# Minibinder design against a Bacteroidota DKNYY domain-containing protein

Target sequence: MSRRALGHHFFVVDNTFILHFDRKVYQKFYADMDFESLEIVQSNGSTCHYFRDKQAVYVESYMNRFAVLPDADPADFHLLDFENGWSRSGVNDYVFDEKLPHRFDAYQALSPYYQRVDQTIYFGFTREVINADVASFEVLYGNRVKNVAKDKYHVYFREQVVEEADAATFHFLELFHGRLLPGA

Starting minibinder: MSKVVAIYESNGKIFTIEREPKLSDGSRRLLIKDEDGKVLLTSTVTAAEVAMIKANEPDDPFV

Folding the sequences together gives this model.
Amino acid sequence: MSRRALGHHFFVVDNTFILHFDRKVYQKFYADMDFESLEIVQSNGSTCHYFRDKQAVYVESYMNRFAVLPDADPADFHLLDFENGWSRSGVNDYVFDEKLPHRFDAYQALSPYYQRVDQTIYFGFTREVINADVASFEVLYGNRVKNVAKDKYHVYFREQVVEEADAATFHFLELFHGRLLPGA
Amino acid sequence: MSKVVAIYESNGKIFTIEREPKLSDGSRRLLIKDEDGKVLLTSTVTAAEVAMIKANEPDDPFV
């Protein structure tokens, strides 16, 4: 049995599998993986690891998910912000394993969760708020509660219209951590 | 066992946002309900989104 150390307690064993403690999340990718060229691009040693081989780029992130970055060229791949999972390959930018519709620098941040590109509003970089009125678009709360917005026509929860809400009168009453506020 | 994480009012009507327990794939469902408890919307916070939020805002009530 031969093993090649990749770093951070990752090994390739006999060019047939990945050994990392007792984790079993890699197996469904073995058929397409080139074990001889497999290497770590960057890792925090615990919860986030980027790999590449001569064919593909992979990421394992906090959710025990190991995934392929769609259409990434391993020869032209680099991290832009490891902590936030931002990366680039050629014309493609990624948040972890999600390919973005635009480059990061095209997005104008409205809040941590809402962004604008030209006349389009996005939630979480990839989810378009369909038919949002950009001129009147308003995130209802600052950076700690960012899942609700409105324009002059609609209220939005994340990227979806809340059909039953009236945009002119919609307002946030309270936020709490899993309980109702007293006396409301 | 969902938990209420936000309350909104529009035209005299009350809406709640609830967070469901994390799924086995690491994602979460968020629900908007009217004051009768009817689910109006369901949205999924993907496992990648949960990871990003927890890394940057560990106390975010939505995840």
């Amino acid at each position: 049995m031969s093993r090649r150390a990749l770093g951070h307690h990752f090994f390739v064993v006999d060019n047939t599998f990945i050994l990392h403690f007792d984790r079993k999340v890699y197996q469904k990718f073995y058929a397409d993986m080139d074990f001889e060229s497999l290497e770590i691009v960057q890792s925090n040693g615990s919860t986030c690891h980027y790999f590449r081989d001569k064919q593909a780029v992979y990421v394992e992130s906090y959710m025990n998910r190991f995934a392929v970055l769609p259409d990434a060229d391993p020869a032209d791949f680099h991290l832009l912000d490891f902590e936030n999972g931002w990366s680039r390959s050629g014309v493609n930018d990624y948040v972890f394993d999600e390919k973005l519709p635009h480059r990061f620098d095209a997005y104008q941040a409205l809040s941590p969760y809402y962004q604008r590109v030209d006349q389009t509003i996005y939630f979480g970089f990839t989810r378009e708020v369909i038919n949002a009125d950009v001129a009147s678009f308003e995130v209802l709360y600052g950076n700690r509660v960012k899942n609700v917005a409105k324009d002059k026509y609609h209220v939005y929860f994340r990227e979806q219209v809340v059909e039953e809400a009236d945009a002119a009168t919609f307002h946030f009453l309270e936020l709490f951590h899993g309980r109702l506020l007293p006396g409301a | 066992m969902s938990k209420v994480v936000a309350i909104y009012e529009s035209n005299g009507k009350i809406f709640t946002i609830e967070r469901e327990p994390k799924l086995s794939d690491g994602s979460r469902r968020l629900l908007i309900k009217d004051e009768d408890g009817k689910v109006l919307l369901t949205s999924t916070v993907t496992a990648a989104e949960v990871a990003m939020i927890k890394a940057n805002e560990p106390d975010d009530p939505f995840v």

All structures here, and all gains, losses and unchanged outcomes, come from computation rather than measurement.

## Trial 1: M52R + E57H

M52R + E57H is predicted to boost binding over the starting design. On the binder's helix, M52 only grazes target F96, whereas R52 lies against both Y62 and F96, rings that may suit its long, cationic side chain. In the following loop, H57 trades the glutamate's salt bridge with target K146 for a hydrogen bond to E83 and contact with P112. Either mutation could be responsible, and the pair becomes the reference.

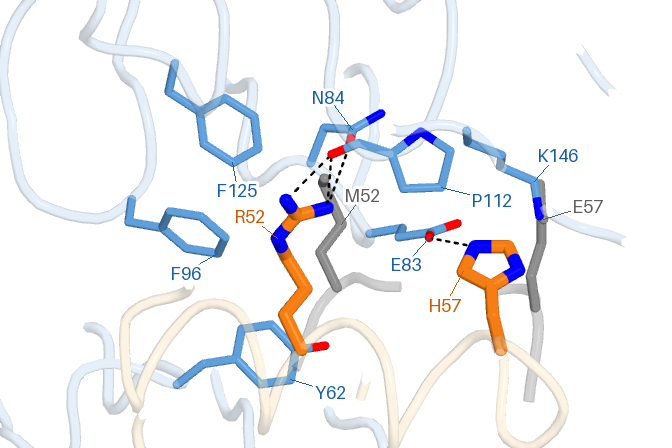
E57H and M52R near target Y62, E83, F96, P112 and K146, with old side chains gray, new ones orange and target residues blue. Throughout, dashed lines are the polar contacts of just the one model drawn; the text goes by what most predictions agree on, which may be fewer bonds.

## Trial 2: N56H + D59T

With N56H + D59T, predicted affinity falls. Helix residue N56 hydrogen-bonds to target Y62 and touches E83, but the bulkier histidine meets F96 instead, and binder H57 also loses E83. In the loop, T59 is neutral and scarcely reaches target R144, which the aspartate rests against. Both changes may weaken polar pairing.

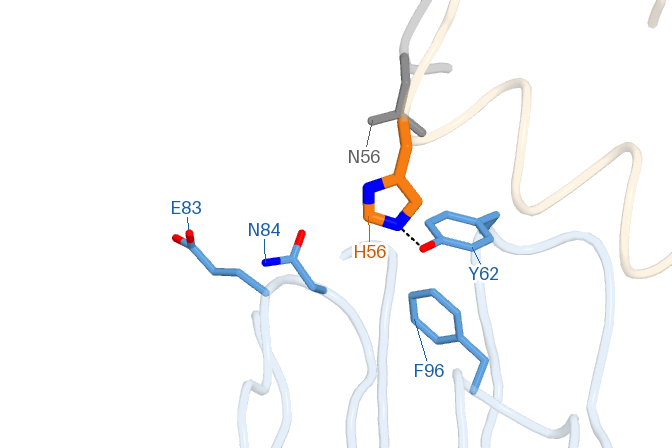
N56H with target Y62, E83, N84 and F96.

## Trial 3: R52M + H57Y

R52M + H57Y gives a predicted loss. M52 keeps the arginine's contacts with target Y62 and F96, while Y57 keeps P112 but lets go of E83. The missing hydrogen bond is a plausible cause, though the removal of arginine's charge may also matter.

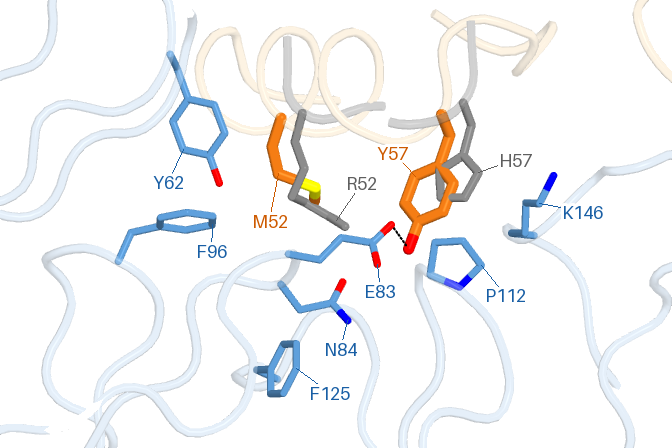
R52M and H57Y near target Y62, E83, F96 and P112.

## Trial 4: R52D + I53Y

R52D + I53Y is predicted to diminish binding. The short, acidic D52 leaves target Y62 and F96 and only brushes M63, while binder A51 and N56 also lose Y62. Next along the helix, Y53 adds target P112 to the isoleucine's contact with Y113, apparently without making up the difference.

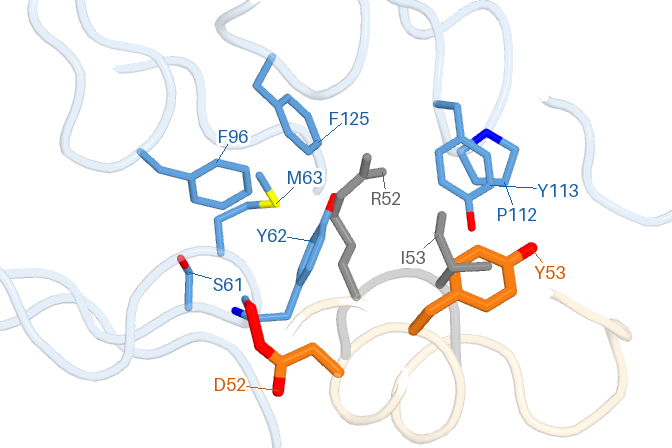
R52D and I53Y near target Y62, M63, F96, P112 and Y113.

## Trial 5: I32Q

Predicted affinity drops with I32Q. In the binder's third strand, I32 sits against target F157. Glutamine touches both F157 and V162, but brings a polar amide to a hydrophobic patch, where shedding water is probably costly. Binder Y8 also loses target L140, V148 and H171.

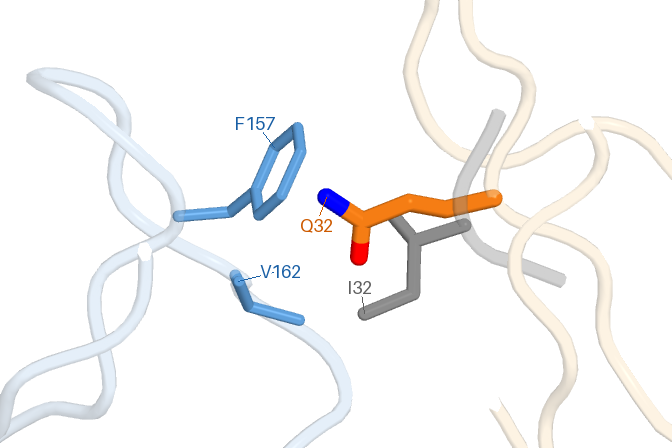
I32Q beside target F157 and V162.

## Trial 6: Y8F + A55G

The result of Y8F + A55G is a predicted loss. In the first strand, Y8 touches target L140, V148, F170, H171 and F172; F8 retains only F170 and F172, and the binder shifts on the target. Position 55 has little target contact before or after, but glycine may destabilize the helix, so the missing hydroxyl cannot take all the blame.

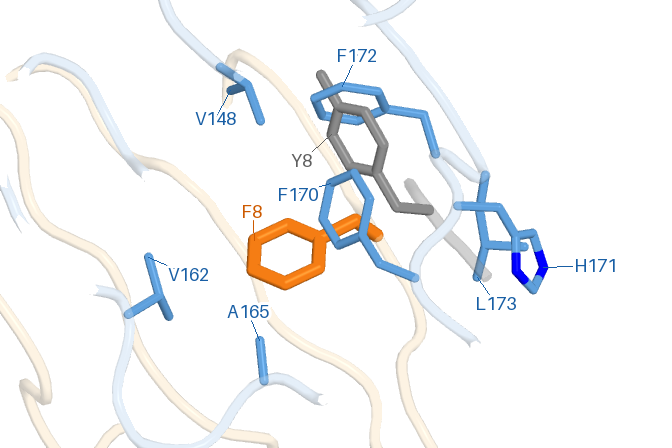
Y8F near target V148, F170, H171 and F172.

## Trial 7: E9Q + R52N

E9Q + R52N lowers predicted affinity. In the first strand, Q9 preserves backbone pairing with target H171 and contact with L173, though another hydrogen bond to H171 disappears. N52 gives up target Y62 and hardly reaches F96, while binder N56 and H57 lose their hydrogen bonds to Y62 and E83. A shorter side chain at 52 may loosen this end of the helix, but its effect is not isolated.

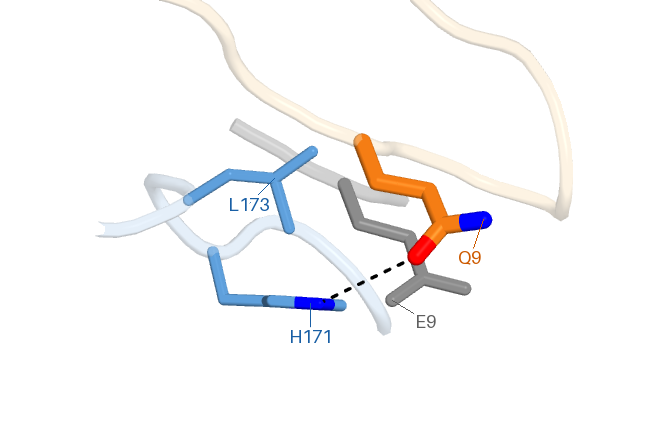
E9Q beside target H171 and L173.

## Trial 8: E49Q

E49Q leaves predicted affinity about the same, and the reference keeps E49. This helix residue forms salt bridges with target R127 and R158, whereas glutamine settles against F125, as does binder I53. The new packing may offset the lost charge pairs, or they may contribute little.

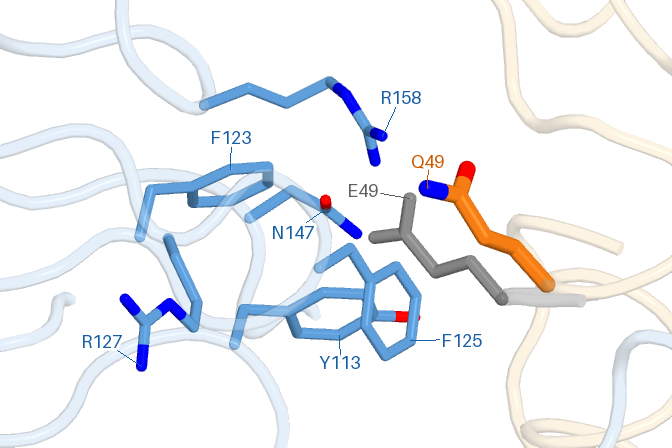
E49Q near target F125, R127 and R158.

## Trial 9: H57P

H57P is predicted to weaken binding. Proline makes no lasting target contact, giving up the hydrogen bond to E83 and the packing on P112, and binder N56 loses its bond to target Y62. This single mutation supports a role for H57, although proline may also distort the loop.

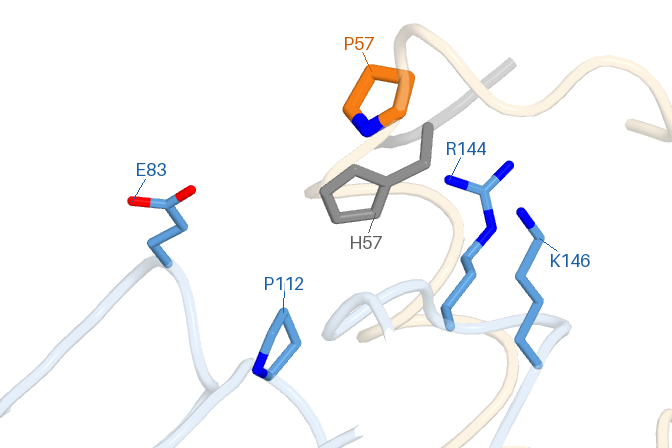
H57P near target E83 and P112.

## Trial 10: S10A

Predicted binding holds steady with S10A, which is not carried forward. At the end of the first strand, serine hydrogen-bonds to target T169 and the backbone of D166. Alanine simply rests against D166 and F170. The hydroxyl's bonds may do little more than replace those it would make with water.

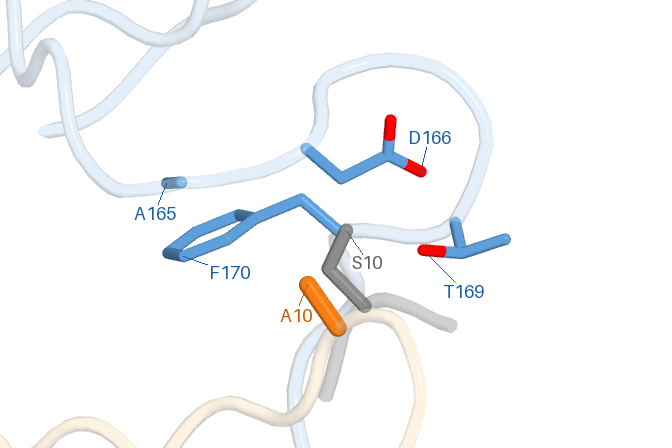
S10A with target A165, D166, T169 and F170.

## Trial 11: Y8N + A48I

Y8N + A48I brings no clear predicted gain or loss, so the reference stands. N8 leaves the tyrosine's largely hydrophobic site and hydrogen-bonds to the target backbone at E164 and D166, while binder I7 and E9 lose their backbone pairing. On the helix, I48 adds target Y62 and F125 to alanine's contact with M63. The binder sits differently, and the new contacts may balance the lost ones.

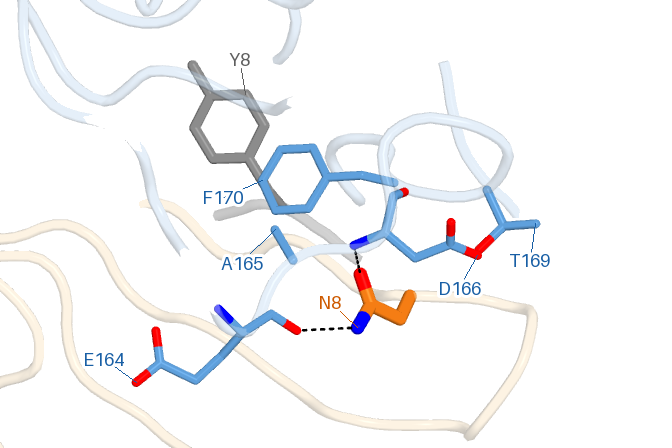
Y8N near target E164, A165, D166 and F170, with the old binder laid onto the new pose.

## Trial 12: D60E

D60E is predicted to be neutral and is set aside. In the binder's C-terminal loop, D60 hydrogen-bonds to target Y113, while the longer glutamate forms a salt bridge with K146 instead. The two polar interactions seem roughly interchangeable.

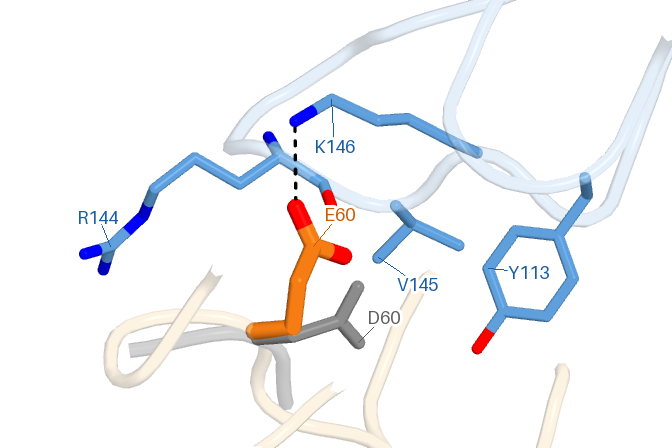
D60E near target Y113 and K146.

## Trial 13: L41E + A51G

Predicted affinity falls with L41E + A51G. In the fourth strand, L41 covers target F157, Q160 and V162, whereas glutamate only skims the area, probably because its charge is better off in water. G51 removes the methyl group that meets target Y62 and may loosen the helix. Binder N56 and H57 lose their hydrogen bonds to the target, and a new salt bridge from binder D59 to target R144 does not appear to compensate.

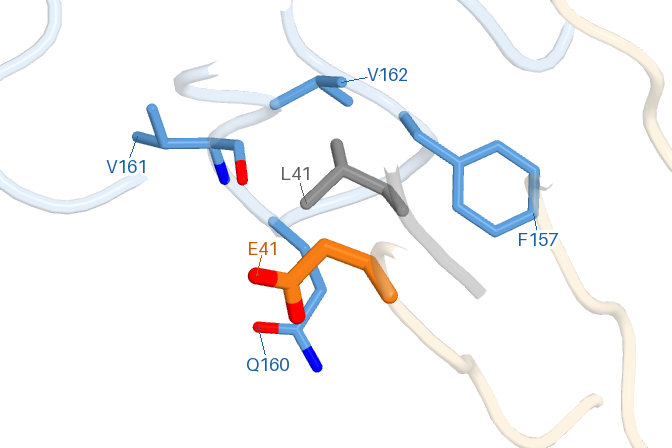
L41E with target F157, Q160, V161 and V162.

## Trial 14: V5F + I17E

V5F + I17E makes little difference to predicted binding, and neither mutation is kept. Position 5, in the first strand, stays peripheral, brushing target R144 in place of V145. In the second strand, E17 maintains contact with target F157 and hydrogen-bonds to N147, which binder F62 no longer touches. That polar partner may make a charge tolerable here.

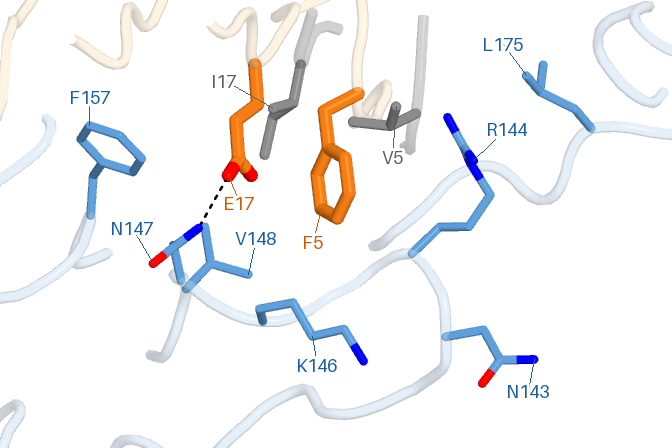
V5F and I17E near target R144, N147 and F157.

## Trial 15: L41N + F62H

Predicted affinity is essentially unchanged by L41N + F62H, so the reference stays. N41 loses target V162 but keeps F157 and hydrogen-bonds to Q160, which suggests that a neutral amide can fit where glutamate made little contact. Near the binder's C-terminus, H62 only grazes target V145 and N147, both packed by the phenylalanine, while binder D60 picks up V145.

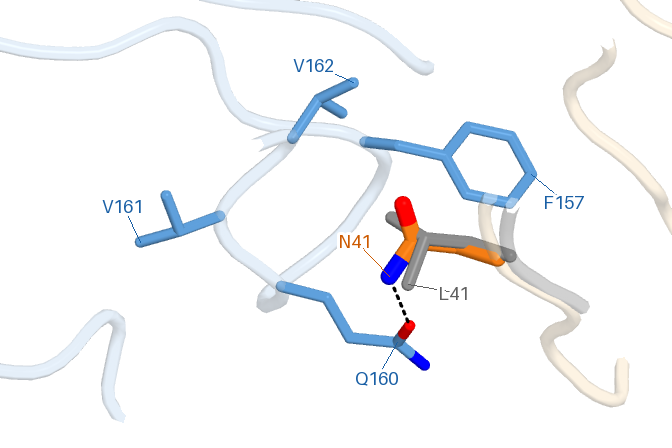
L41N with target F157, Q160, V161 and V162.

## Trial 16: V45M

V45M yields a predicted gain and becomes the reference. In the fourth strand, valine just reaches target R158, and the longer methionine lightly touches both R158 and Y113. Elsewhere, the backbone of binder V5 gains a hydrogen bond to target N143, and binder L30 moves from F157 to R158. Methionine's own contacts are too light to explain the result, which may reflect a small resettling of the interface.

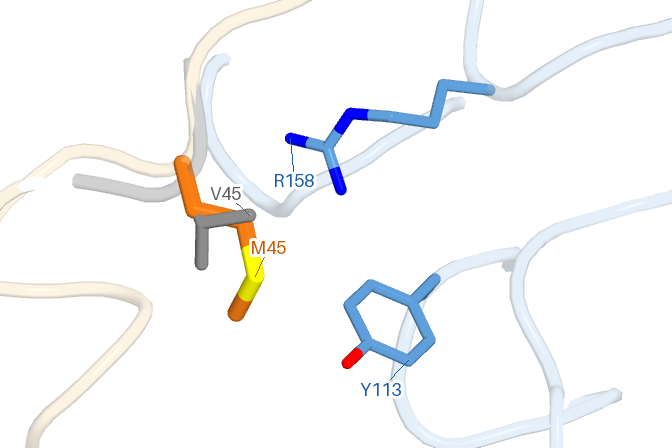
V45M near target Y113 and R158.

## The best design

The best design carries V45M + M52R + E57H. It shows a large predicted gain over the start, and its interface is modelled with confidence.

Final sequence: MSKVVAIYESNGKIFTIEREPKLSDGSRRLLIKDEDGKVLLTSTMTAAEVARIKANHPDDPFV

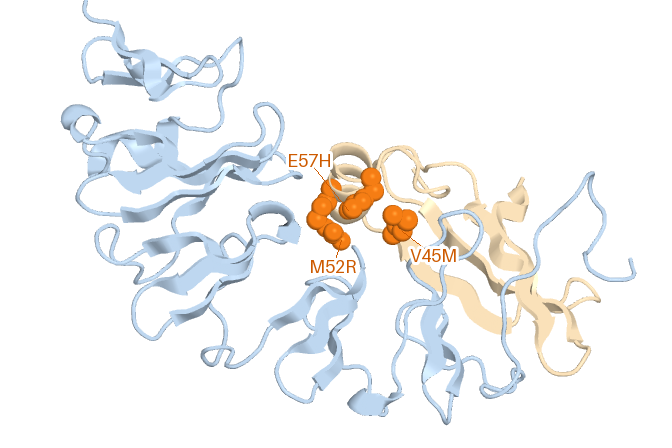
The whole final complex, with the target pale blue, the binder pale orange and side chains that differ from the start as orange spheres.

## What this target wants from a binder

The predictions favor a binder that combines strand pairing, hydrophobic cover and a few well-placed polar groups. Binder I7 and E9 pair their backbones with target L173 and H171, while Y8 lies against V148, F170 and F172, although a different arrangement with N8 and I48 fares similarly. The target patch at F157 and V162 favors a hydrophobic residue at binder position 32, supported by F15, I17 and L41. Positions 17 and 41 appear to accept polar residues that find a hydrogen-bond partner.

On the other side of the interface, the favored combination is a long arginine at 52 against target Y62 and F125, asparagine at 56 bonding to Y62, and histidine at 57 bonding to E83. Methionine is preferred over valine at 45. Binder positions 10, 49 and 60 tolerate conservative swaps, even when hydrogen bonds or salt bridges are lost.

The clearest things to avoid are glutamine at 32 and proline at 57. Short polar residues at 52, histidine at 56, tyrosine at 57, glutamate at 41 and glycine in the helix also accompany predicted losses, but each was tried only alongside another mutation.